Researcher: The target is a four-helix bundle protein from Bacteroidota, possibly one domain of a longer chain: MATIQSFEDLKVWQKSRILCNEIFDLITTGKFSKDFALVDQINKSSGSVMDNIAEGFGRMGNKEFINFLTYTYGSALECKSQLYRALDRKYMSKEKSEELFDLIEEIKKMTNALISYLGHSDLKGQKFKVRDNKKG

The starting binder is an 86-residue minibinder: MSPEDLRLLGELLEIGLGQDDLEEYKAEVERLYGPETSDLYEIAKDFVAVAGALFRQGLEESEDPEEEKEDYKEDNRAVIERYRRQ

Predicted complex (target, then binder):
Amino acid sequence: MATIQSFEDLKVWQKSRILCNEIFDLITTGKFSKDFALVDQINKSSGSVMDNIAEGFGRMGNKEFINFLTYTYGSALECKSQLYRALDRKYMSKEKSEELFDLIEEIKKMTNALISYLGHSDLKGQKFKVRDNKKG
Amino acid sequence: MSPEDLRLLGELLEIGLGQDDLEEYKAEVERLYGPETSDLYEIAKDFVAVAGALFRQGLEESEDPEEEKEDYKEDNRAVIERYRRQ
């Protein structure tokens, strides 16, 4: 069994951290830093990608874990949409945008794979069964 | 994901769930598929990590560790089989 003990060991979290660092570099310099509304939006959406993975890992084995990963997926889409606006406003090069879009696609794929695994795994299903029985 | 990707993911999961160490997992994947299996390997690593964490949590909460081990093996076999059947 692989020896993963915390959310910091998850590749999807590590990639989300890289995304957050790249976003920070973009929003703190140049013309992007002056677009206060877009800066606020993308700082929140990119942070949510990273933070929901960590919180979801902490709730492993129940329905709430899937819910947090679903929030990660939605936040990744929101961040991508905001990056299109940043690109259209010339806040970054086309090359940089392609790098960030690829990173977001990787995060989306990994997040969806985890959601699918959790939805089909009997280990997680056992945790869901206990919750469902309690609520009825 | 394409059917080909899902089959490869199932193979990578089968290898990973049989390994006790991430370095051994990486070495075995590179031996079988070469050093270029990047995206699906990273997905499989996170699956293995999550499956392992769920198993450890289940063991700590279980009154019957041998039953928990068998449930874990059966659940993972079912997931792998579903992916490989693509």

Where is the site?

Modeller: It spans the target's N-terminal stretch from Met1 to Lys15, a patch around Phe57 and Phe65, and a helical run from Glu106 to Lys124. All structures and effects on binding here are computed estimates, untested by experiment. The starting design has no reliable placement on the target, so its residues have no contacts to assign.

Researcher: The first step puts leucine in place of the binder's loop residue Asp20, with tyrosine for Glu42, phenylalanine for Ala51 and valine for Gln57 in helix 3. What happens?

Modeller: It underperforms the start in silico. All four substitutions add hydrophobic surface, but the binder still has no settled position, so contacts cannot explain the loss.

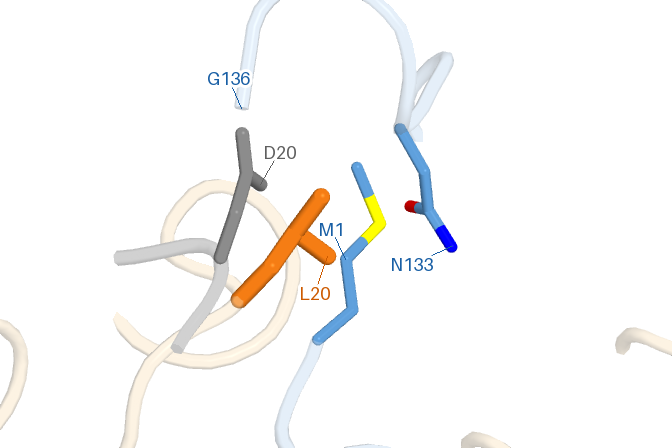
Leucine in place of Asp20 with target Met1, Asn133 and Gly136; close-ups show old side chains in gray, new ones in orange and target residues in blue. The close-ups each come from a single predicted structure, whose polar contacts are dashed; the discussion ignores those that don't recur across predictions.

Researcher: What about isoleucine in place of Glu42 and tyrosine in place of Phe47, both in helix 3?

Modeller: The predicted effect is negative. One removes a charge and the other adds a hydroxyl, and the docking remains too uncertain to blame either.

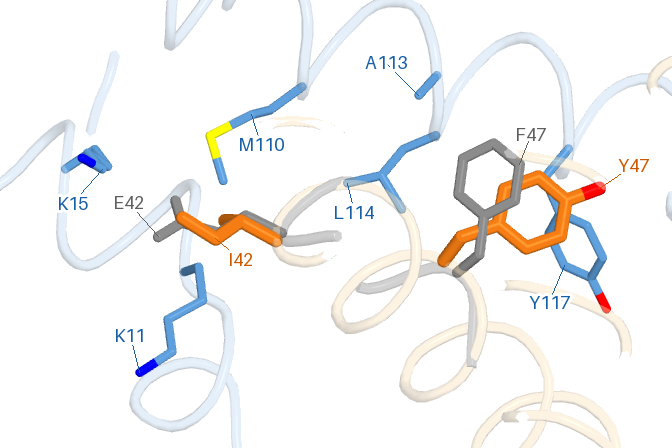
Tyrosine for Phe47 and isoleucine for Glu42, with target Lys11, Lys15 and Tyr117.

Researcher: And arginine in place of the binder's Met1, serine for Asp46 and lysine for Gln57 in helix 3, and aspartate for Tyr83 in helix 4?

Modeller: That set is expected to hurt. Charges change at four positions, with no dependable model of the complex to show which matters.

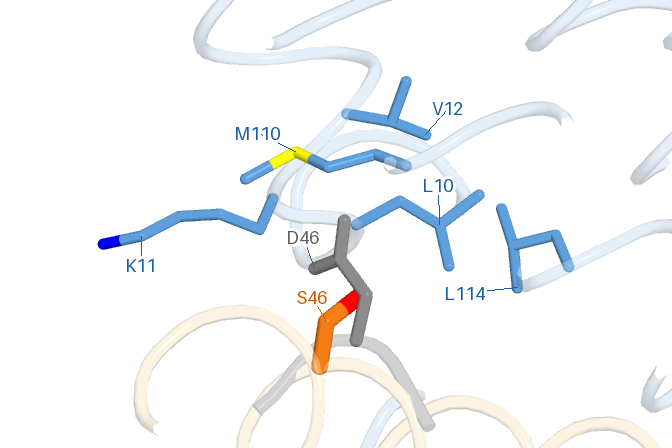
Serine in place of Asp46, with target Leu10, Lys11 and Val12.

Researcher: Suppose helix 3 takes leucine in place of Glu42 and glutamine in place of Phe55.

Modeller: The variant is inferior to the start by the score, and its position is unresolved. Every variant that replaces Glu42 with an uncharged residue has lost ground so far, though always alongside other substitutions.

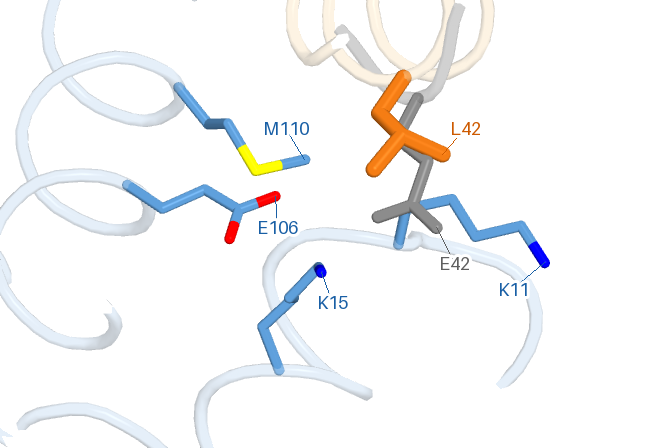
Leucine in place of Glu42, with target Lys11, Lys15, Glu106 and Met110.

Researcher: What does glutamine in place of Leu54, in helix 3, do alone?

Modeller: It is predicted to improve binding, and this design becomes the parent, the best so far on which further steps build. The binder now settles on the target, with Gln54 hydrogen-bonding to target Asn62. Leucine's side chain cannot make that bond. Because hydrogen bonds are directional, the amide may help favor one placement over others.

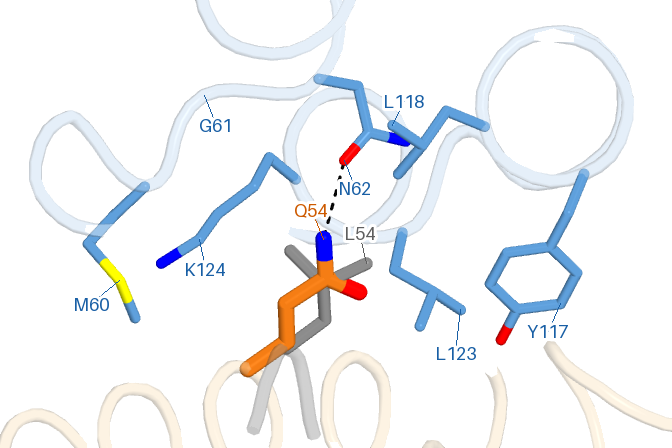
Glutamine in place of Leu54, with target Met60, Asn62, Tyr117 and Leu118.

Researcher: Next come alanine in place of Leu17, glutamate for Asp20, glutamate for Asp46 and proline for Ala53. What do the originals touch, and what follows?

Modeller: Leu17, in helix 1, grazes target Met1, and Asp20 makes backbone hydrogen bonds with target Met1 and Thr3. Asp46 rests against target Leu10 and Lys11 and hydrogen-bonds to the backbone of Lys11 and Val12. Ala53 meets target Phe57. The variant underperforms the parent by a wide margin and loses its defined placement. Proline may distort helix 3, and glutamate may be too long for Asp46's backbone bonds, but neither is isolated.

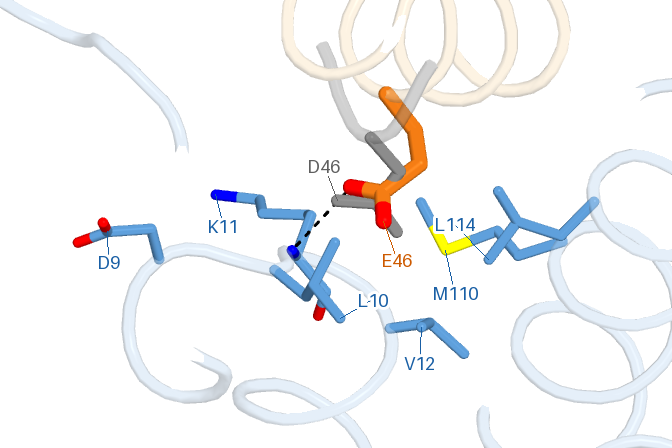
Glutamate in place of Asp46, with target Leu10, Lys11 and Val12.

Researcher: How about isoleucine in place of Gln19, glycine for Phe47, serine for Val50 and alanine for Asp71?

Modeller: Loop residue Gln19 bonds to target Met1, backbone to backbone. Phe47 lies against target Ala113, Leu114 and Tyr117, and Val50 against target Phe57 and Phe65. Asp71, in helix 4, has no lasting contact. The predicted effect is strongly negative, and the docking becomes uncertain. Glycine and serine probably strip away hydrophobic packing, and glycine also tends to loosen helices.

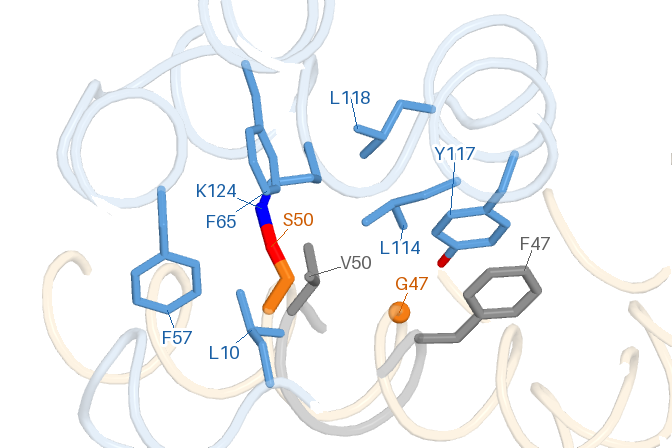
Serine for Val50 and glycine for Phe47, with target Phe57, Phe65, Leu114 and Tyr117.

Researcher: And glutamate in place of Phe55, by itself?

Modeller: Phe55 sits against target Met1. Replacing it is predicted to impair binding severely, and no stable placement emerges. This loss belongs to one substitution. The ring probably supplies nonpolar packing, against the methionine or within the binder, that a carboxylate cannot. The earlier loss involving glutamine here fits that reading.

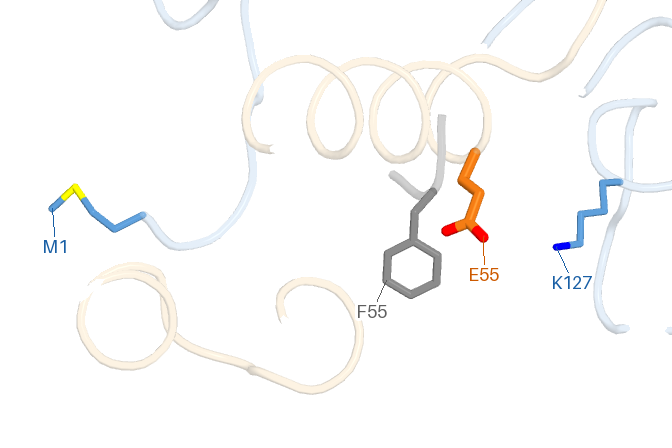
Glutamate in place of Phe55, with target Met1 and Lys127.

Researcher: Take histidine in place of Phe47, glutamate for Ala53, asparagine for Asp71 and lysine for Val79.

Modeller: Phe47 and Ala53 have the nonpolar contacts already described, and Asp71 has no steady partner. Val79, in helix 4, touches target Tyr117 and Ser121. The combination is expected to hurt, and the model no longer places the binder reliably. Three nonpolar contact residues turn polar or charged, and shielding such groups from water is likely costly.

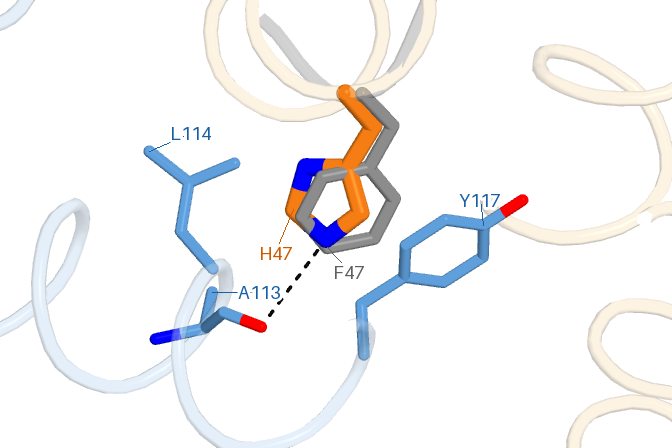
Histidine in place of Phe47, with target Ala113, Leu114 and Tyr117.

Researcher: What of valine in place of Leu13, glutamine for Asp46, valine for Asp71 and phenylalanine for Val79?

Modeller: Leu13, in helix 1, and Asp71 keep no contact with the target. Asp46 holds the target backbone at Lys11 and Val12, and Val79 meets target Tyr117 and Ser121. This variant is far inferior by the score, with no clear docking. Glutamine lacks aspartate's charge and short reach, and phenylalanine may crowd the space that valine fills. Either could contribute.

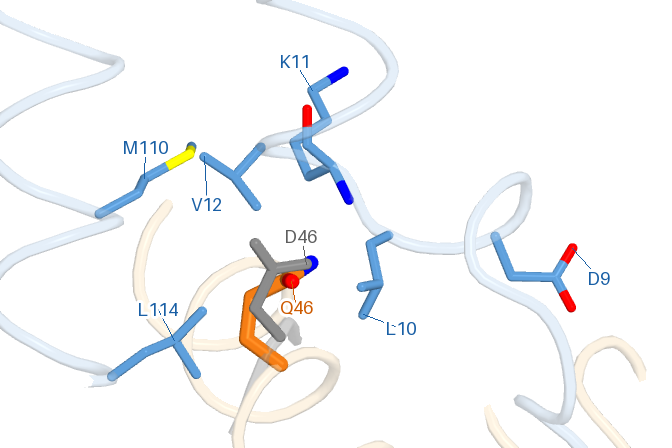
Glutamine in place of Asp46, with target Leu10, Lys11 and Val12.

Researcher: Now helix 3 gets glutamine in place of Lys45 and lysine in place of Arg56. How does that fare?

Modeller: Lys45 lies against target Lys11, bringing two positive charges close. Arg56 contacts target Ile4 and hydrogen-bonds to the backbone of target Gln5. The pair greatly outperforms the parent in silico, and both substitutions are carried forward. Gln45 keeps the Lys11 contact without the like charge, while Lys56 only brushes target Thr3. Elsewhere, binder Asn76 loses a hydrogen bond to target Tyr117. Relief of repulsion is the likeliest reason for the gain, although neither substitution appears alone.

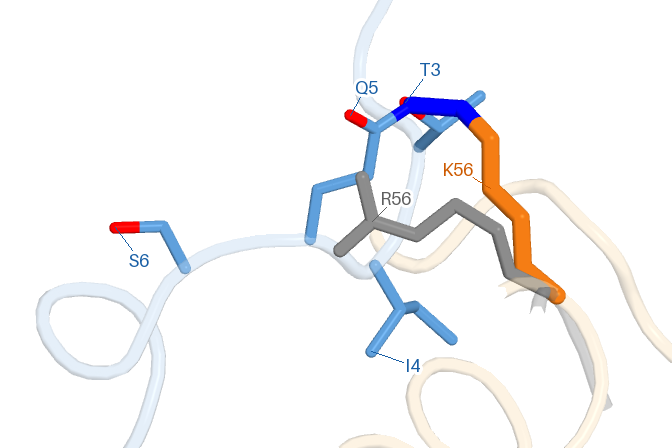
Lysine in place of Arg56, with target Thr3, Ile4, Gln5 and Ser6.

Researcher: In helix 4, what about glutamate in place of Asp71 and aspartate in place of Arg82?

Modeller: In this parent Asp71 touches target Lys127, and Arg82 leans on target His120 and hydrogen-bonds to its backbone. Predicted binding is essentially unchanged, so the parent stays. Glu71 has no steady contact, while Asp82 still touches and hydrogen-bonds to His120. Binder Val79 also reaches His120, and the bond from Asn76 to target Tyr117 returns. Position 82 seems to tolerate either charge, unless gains and losses are cancelling.

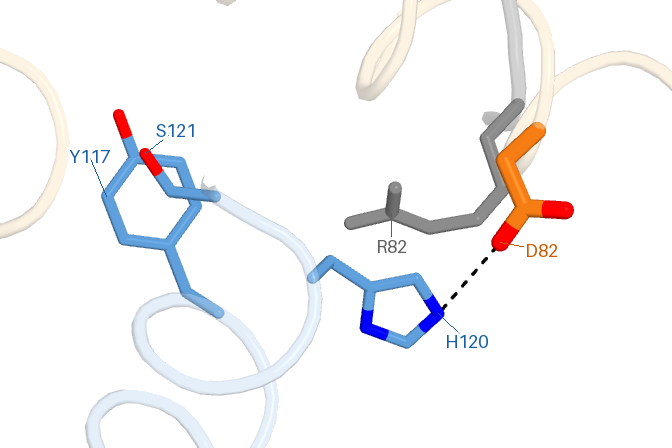
Aspartate in place of Arg82, with target Tyr117, His120 and Ser121.

Researcher: And serine in place of Glu61, in helix 3, with leucine in place of Glu74, in helix 4?

Modeller: Neither glutamate holds a contact with the target here. The predicted effect is negative. The replacements make no lasting contacts either, so the interface does not explain it. Losing two negative charges might weaken long-range attraction to a site with several lysines, but that is speculation.

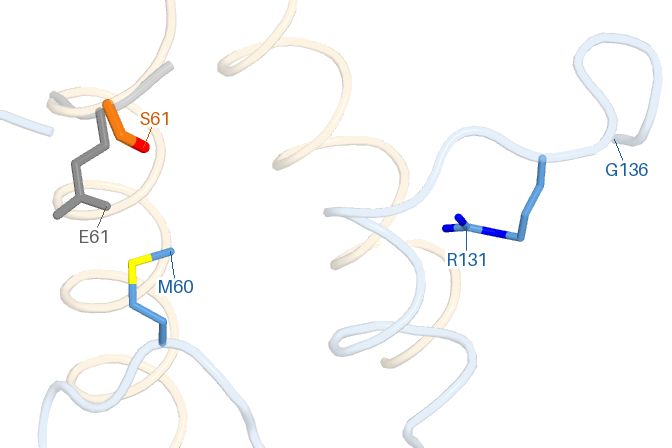
Serine in place of Glu61, with target Met60, Arg131 and Gly136.

Researcher: What happens with tryptophan in place of Glu42 and proline in place of Glu68?

Modeller: Glu42 rests on target Lys11 and forms a salt bridge with target Lys15. Glu68, in helix 4, just reaches target Lys127. The pair is expected to hurt badly, and the binder's position becomes indeterminate. Tryptophan cannot form the salt bridge, which suggests a need for an acid at 42, but proline could also be disrupting helix 4.

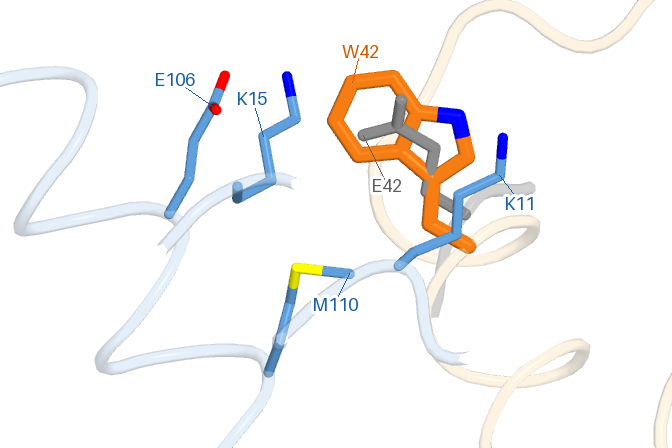
Tryptophan in place of Glu42, with target Lys11, Lys15, Glu106 and Met110.

Researcher: How does isoleucine in place of Phe47 do on its own?

Modeller: The ring spans target Ala113, Leu114 and Tyr117. The variant is level with the parent by the score and is not kept. Ile47 retains only the Tyr117 contact, so an aromatic ring appears dispensable. Since tyrosine, glycine and histidine all belonged to losing variants, a fully nonpolar side chain of some bulk may be what counts.

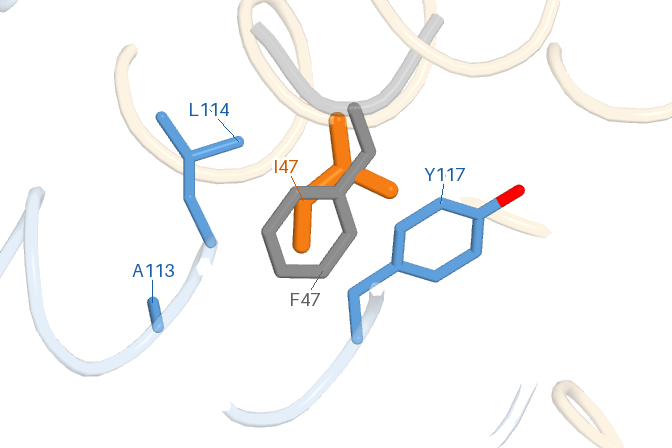
Isoleucine in place of Phe47, with target Ala113, Leu114 and Tyr117.

Researcher: Consider aspartate in place of Ile43, alanine for both Asp46 and Val50, and valine for Glu68.

Modeller: Ile43, in helix 3, nestles against target Lys109, Met110 and Ala113. Asp46 bonds to the target backbone, Val50 meets target Phe57 and Phe65, and Glu68 skims target Lys127. These substitutions are predicted to impair binding sharply, leaving no trustworthy placement. Three successive turns of helix 3 probably lose their hold, through a charge on a largely nonpolar patch, missing hydrogen bonds and reduced packing. Their shares cannot be separated.

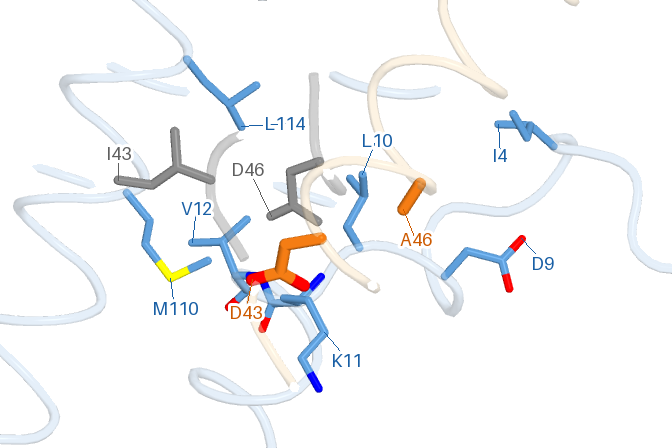
Aspartate for Ile43 and alanine for Asp46, overlaid on the parent's pose, with target Leu10, Lys11, Val12 and Met110.

Researcher: What about tyrosine in place of Leu6, alanine for Gln19, aspartate for Glu42 and isoleucine for Phe47?

Modeller: Leu6, in helix 1, and Gln19 have no steady partners in this parent. Glu42 engages target Lys11 and Lys15, and Phe47 covers target Ala113, Leu114 and Tyr117. The predicted effect is positive, and all four pass into the new parent.

The binder shifts. Tyr6 makes no lasting contact, Ala19 forms a backbone hydrogen bond with target Met1, and Ile47 touches target Tyr117. Asp42 keeps the Lys11 contact and Lys15 salt bridge, despite lying near the target's like-charged Glu106. Binder Asp39 now touches Glu106, while Ala51 meets Tyr117 and Asn76 hydrogen-bonds to it again. Isoleucine alone was neutral, so the gain probably comes from the other substitutions or the combination.

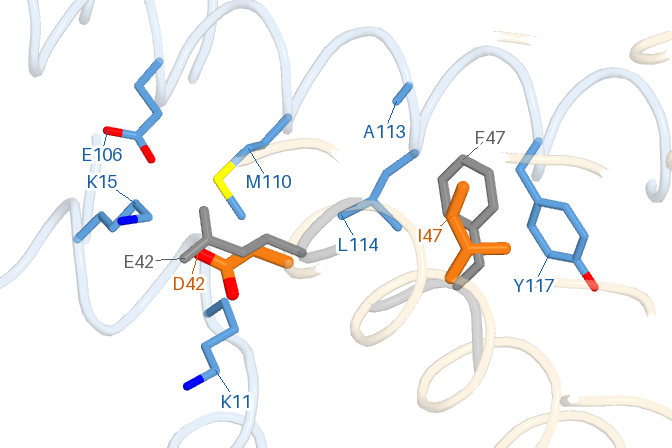
Aspartate for Glu42 and isoleucine for Phe47, with target Lys11, Lys15, Glu106 and Tyr117.

Researcher: Then isoleucine in place of Ala53, proline for Glu61, glutamine for Glu68 and glutamate for Asp71?

Modeller: Of these, only Ala53 has a steady contact, with target Phe57. The variant underperforms heavily in silico. Ile53 still touches Phe57, Pro61 and Gln68 have no regular partners, and Glu71 grazes target Lys124. The binder moves, adding contacts from Asp42 to target Lys15 and Met110 and a hydrogen bond from Asp75 to target His120. However, Ile43 leaves target Lys109, Val50 leaves target Phe65, and Asn76 loses its bond to target Tyr117. The larger residue at 53 may push helix 3 out of position, or proline may distort it.

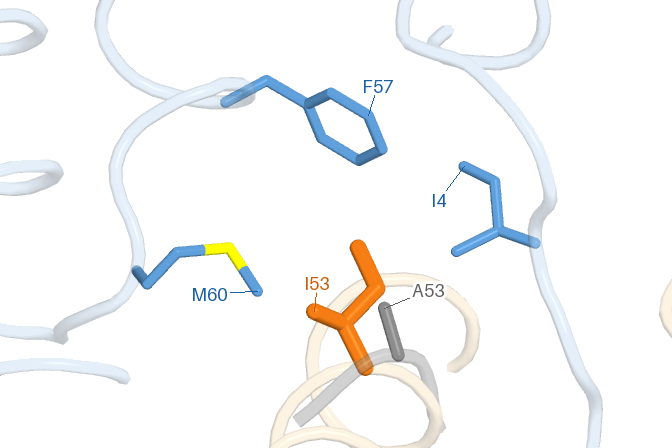
Isoleucine in place of Ala53, with target Ile4, Phe57 and Met60.

Researcher: And phenylalanine in place of Asn76, in helix 4?

Modeller: Asn76 touches target Tyr117 and hydrogen-bonds to it. The substitution is expected neither to help nor to hurt, and the parent stands. Phe76 lies against target Met1 and Tyr117, and binder Asp42 gains contact with target Met110. Added packing may offset the missing hydrogen bond.

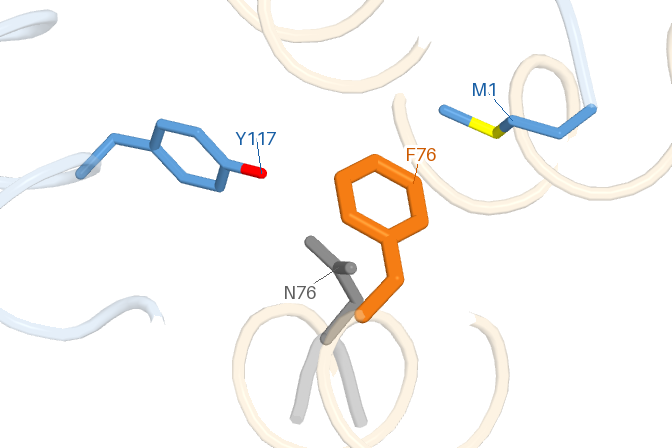
Phenylalanine in place of Asn76, with target Met1 and Tyr117.

Researcher: Which design is best overall?

Modeller: The one carrying Tyr6, Ala19, Asp42, Gln45, Ile47, Gln54 and Lys56. It far outperforms the start in silico, and its interface is modelled with confidence.

Its sequence is: MSPEDYRLLGELLEIGLGADDLEEYKAEVERLYGPETSDLYDIAQDIVAVAGAQFKQGLEESEDPEEEKEDYKEDNRAVIERYRRQ

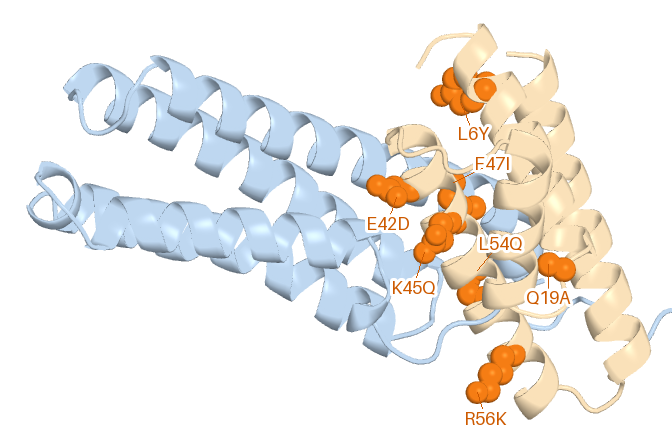
The final complex, with the target in pale blue, the binder in pale orange and side chains that differ from the start as orange spheres.

Researcher: So what does this target want from a binder?

Modeller: The predictions favor a helix 3 that combines nonpolar packing with a few well-placed polar groups. The nonpolar part is Ile43 against target Met110 and Ala113, isoleucine or phenylalanine at 47 against target Tyr117, Val50 against target Phe65 and Leu114, and a small Ala53 against target Phe57. The polar part is an acid at 42 for target Lys15, a neutral residue at 45 beside target Lys11, Asp46 for the target backbone at Lys11 and Val12, and Gln54 for target Asn62.

Helix 4 adds Val79 against target Tyr117, His120 and Ser121, and a salt bridge from Glu74 to target Lys124. Positions 76 and 82 appear more tolerant.

The predictions disfavor glutamate in place of Phe55, positive charge beside target Lys11, prolines within helices, and polar or undersized replacements for the nonpolar contacts. Among these preferences and aversions, only those at 54 and 55 and the tolerance at 47 and 76 rest on single substitutions. The rest are inferred from combined changes and modelled contacts.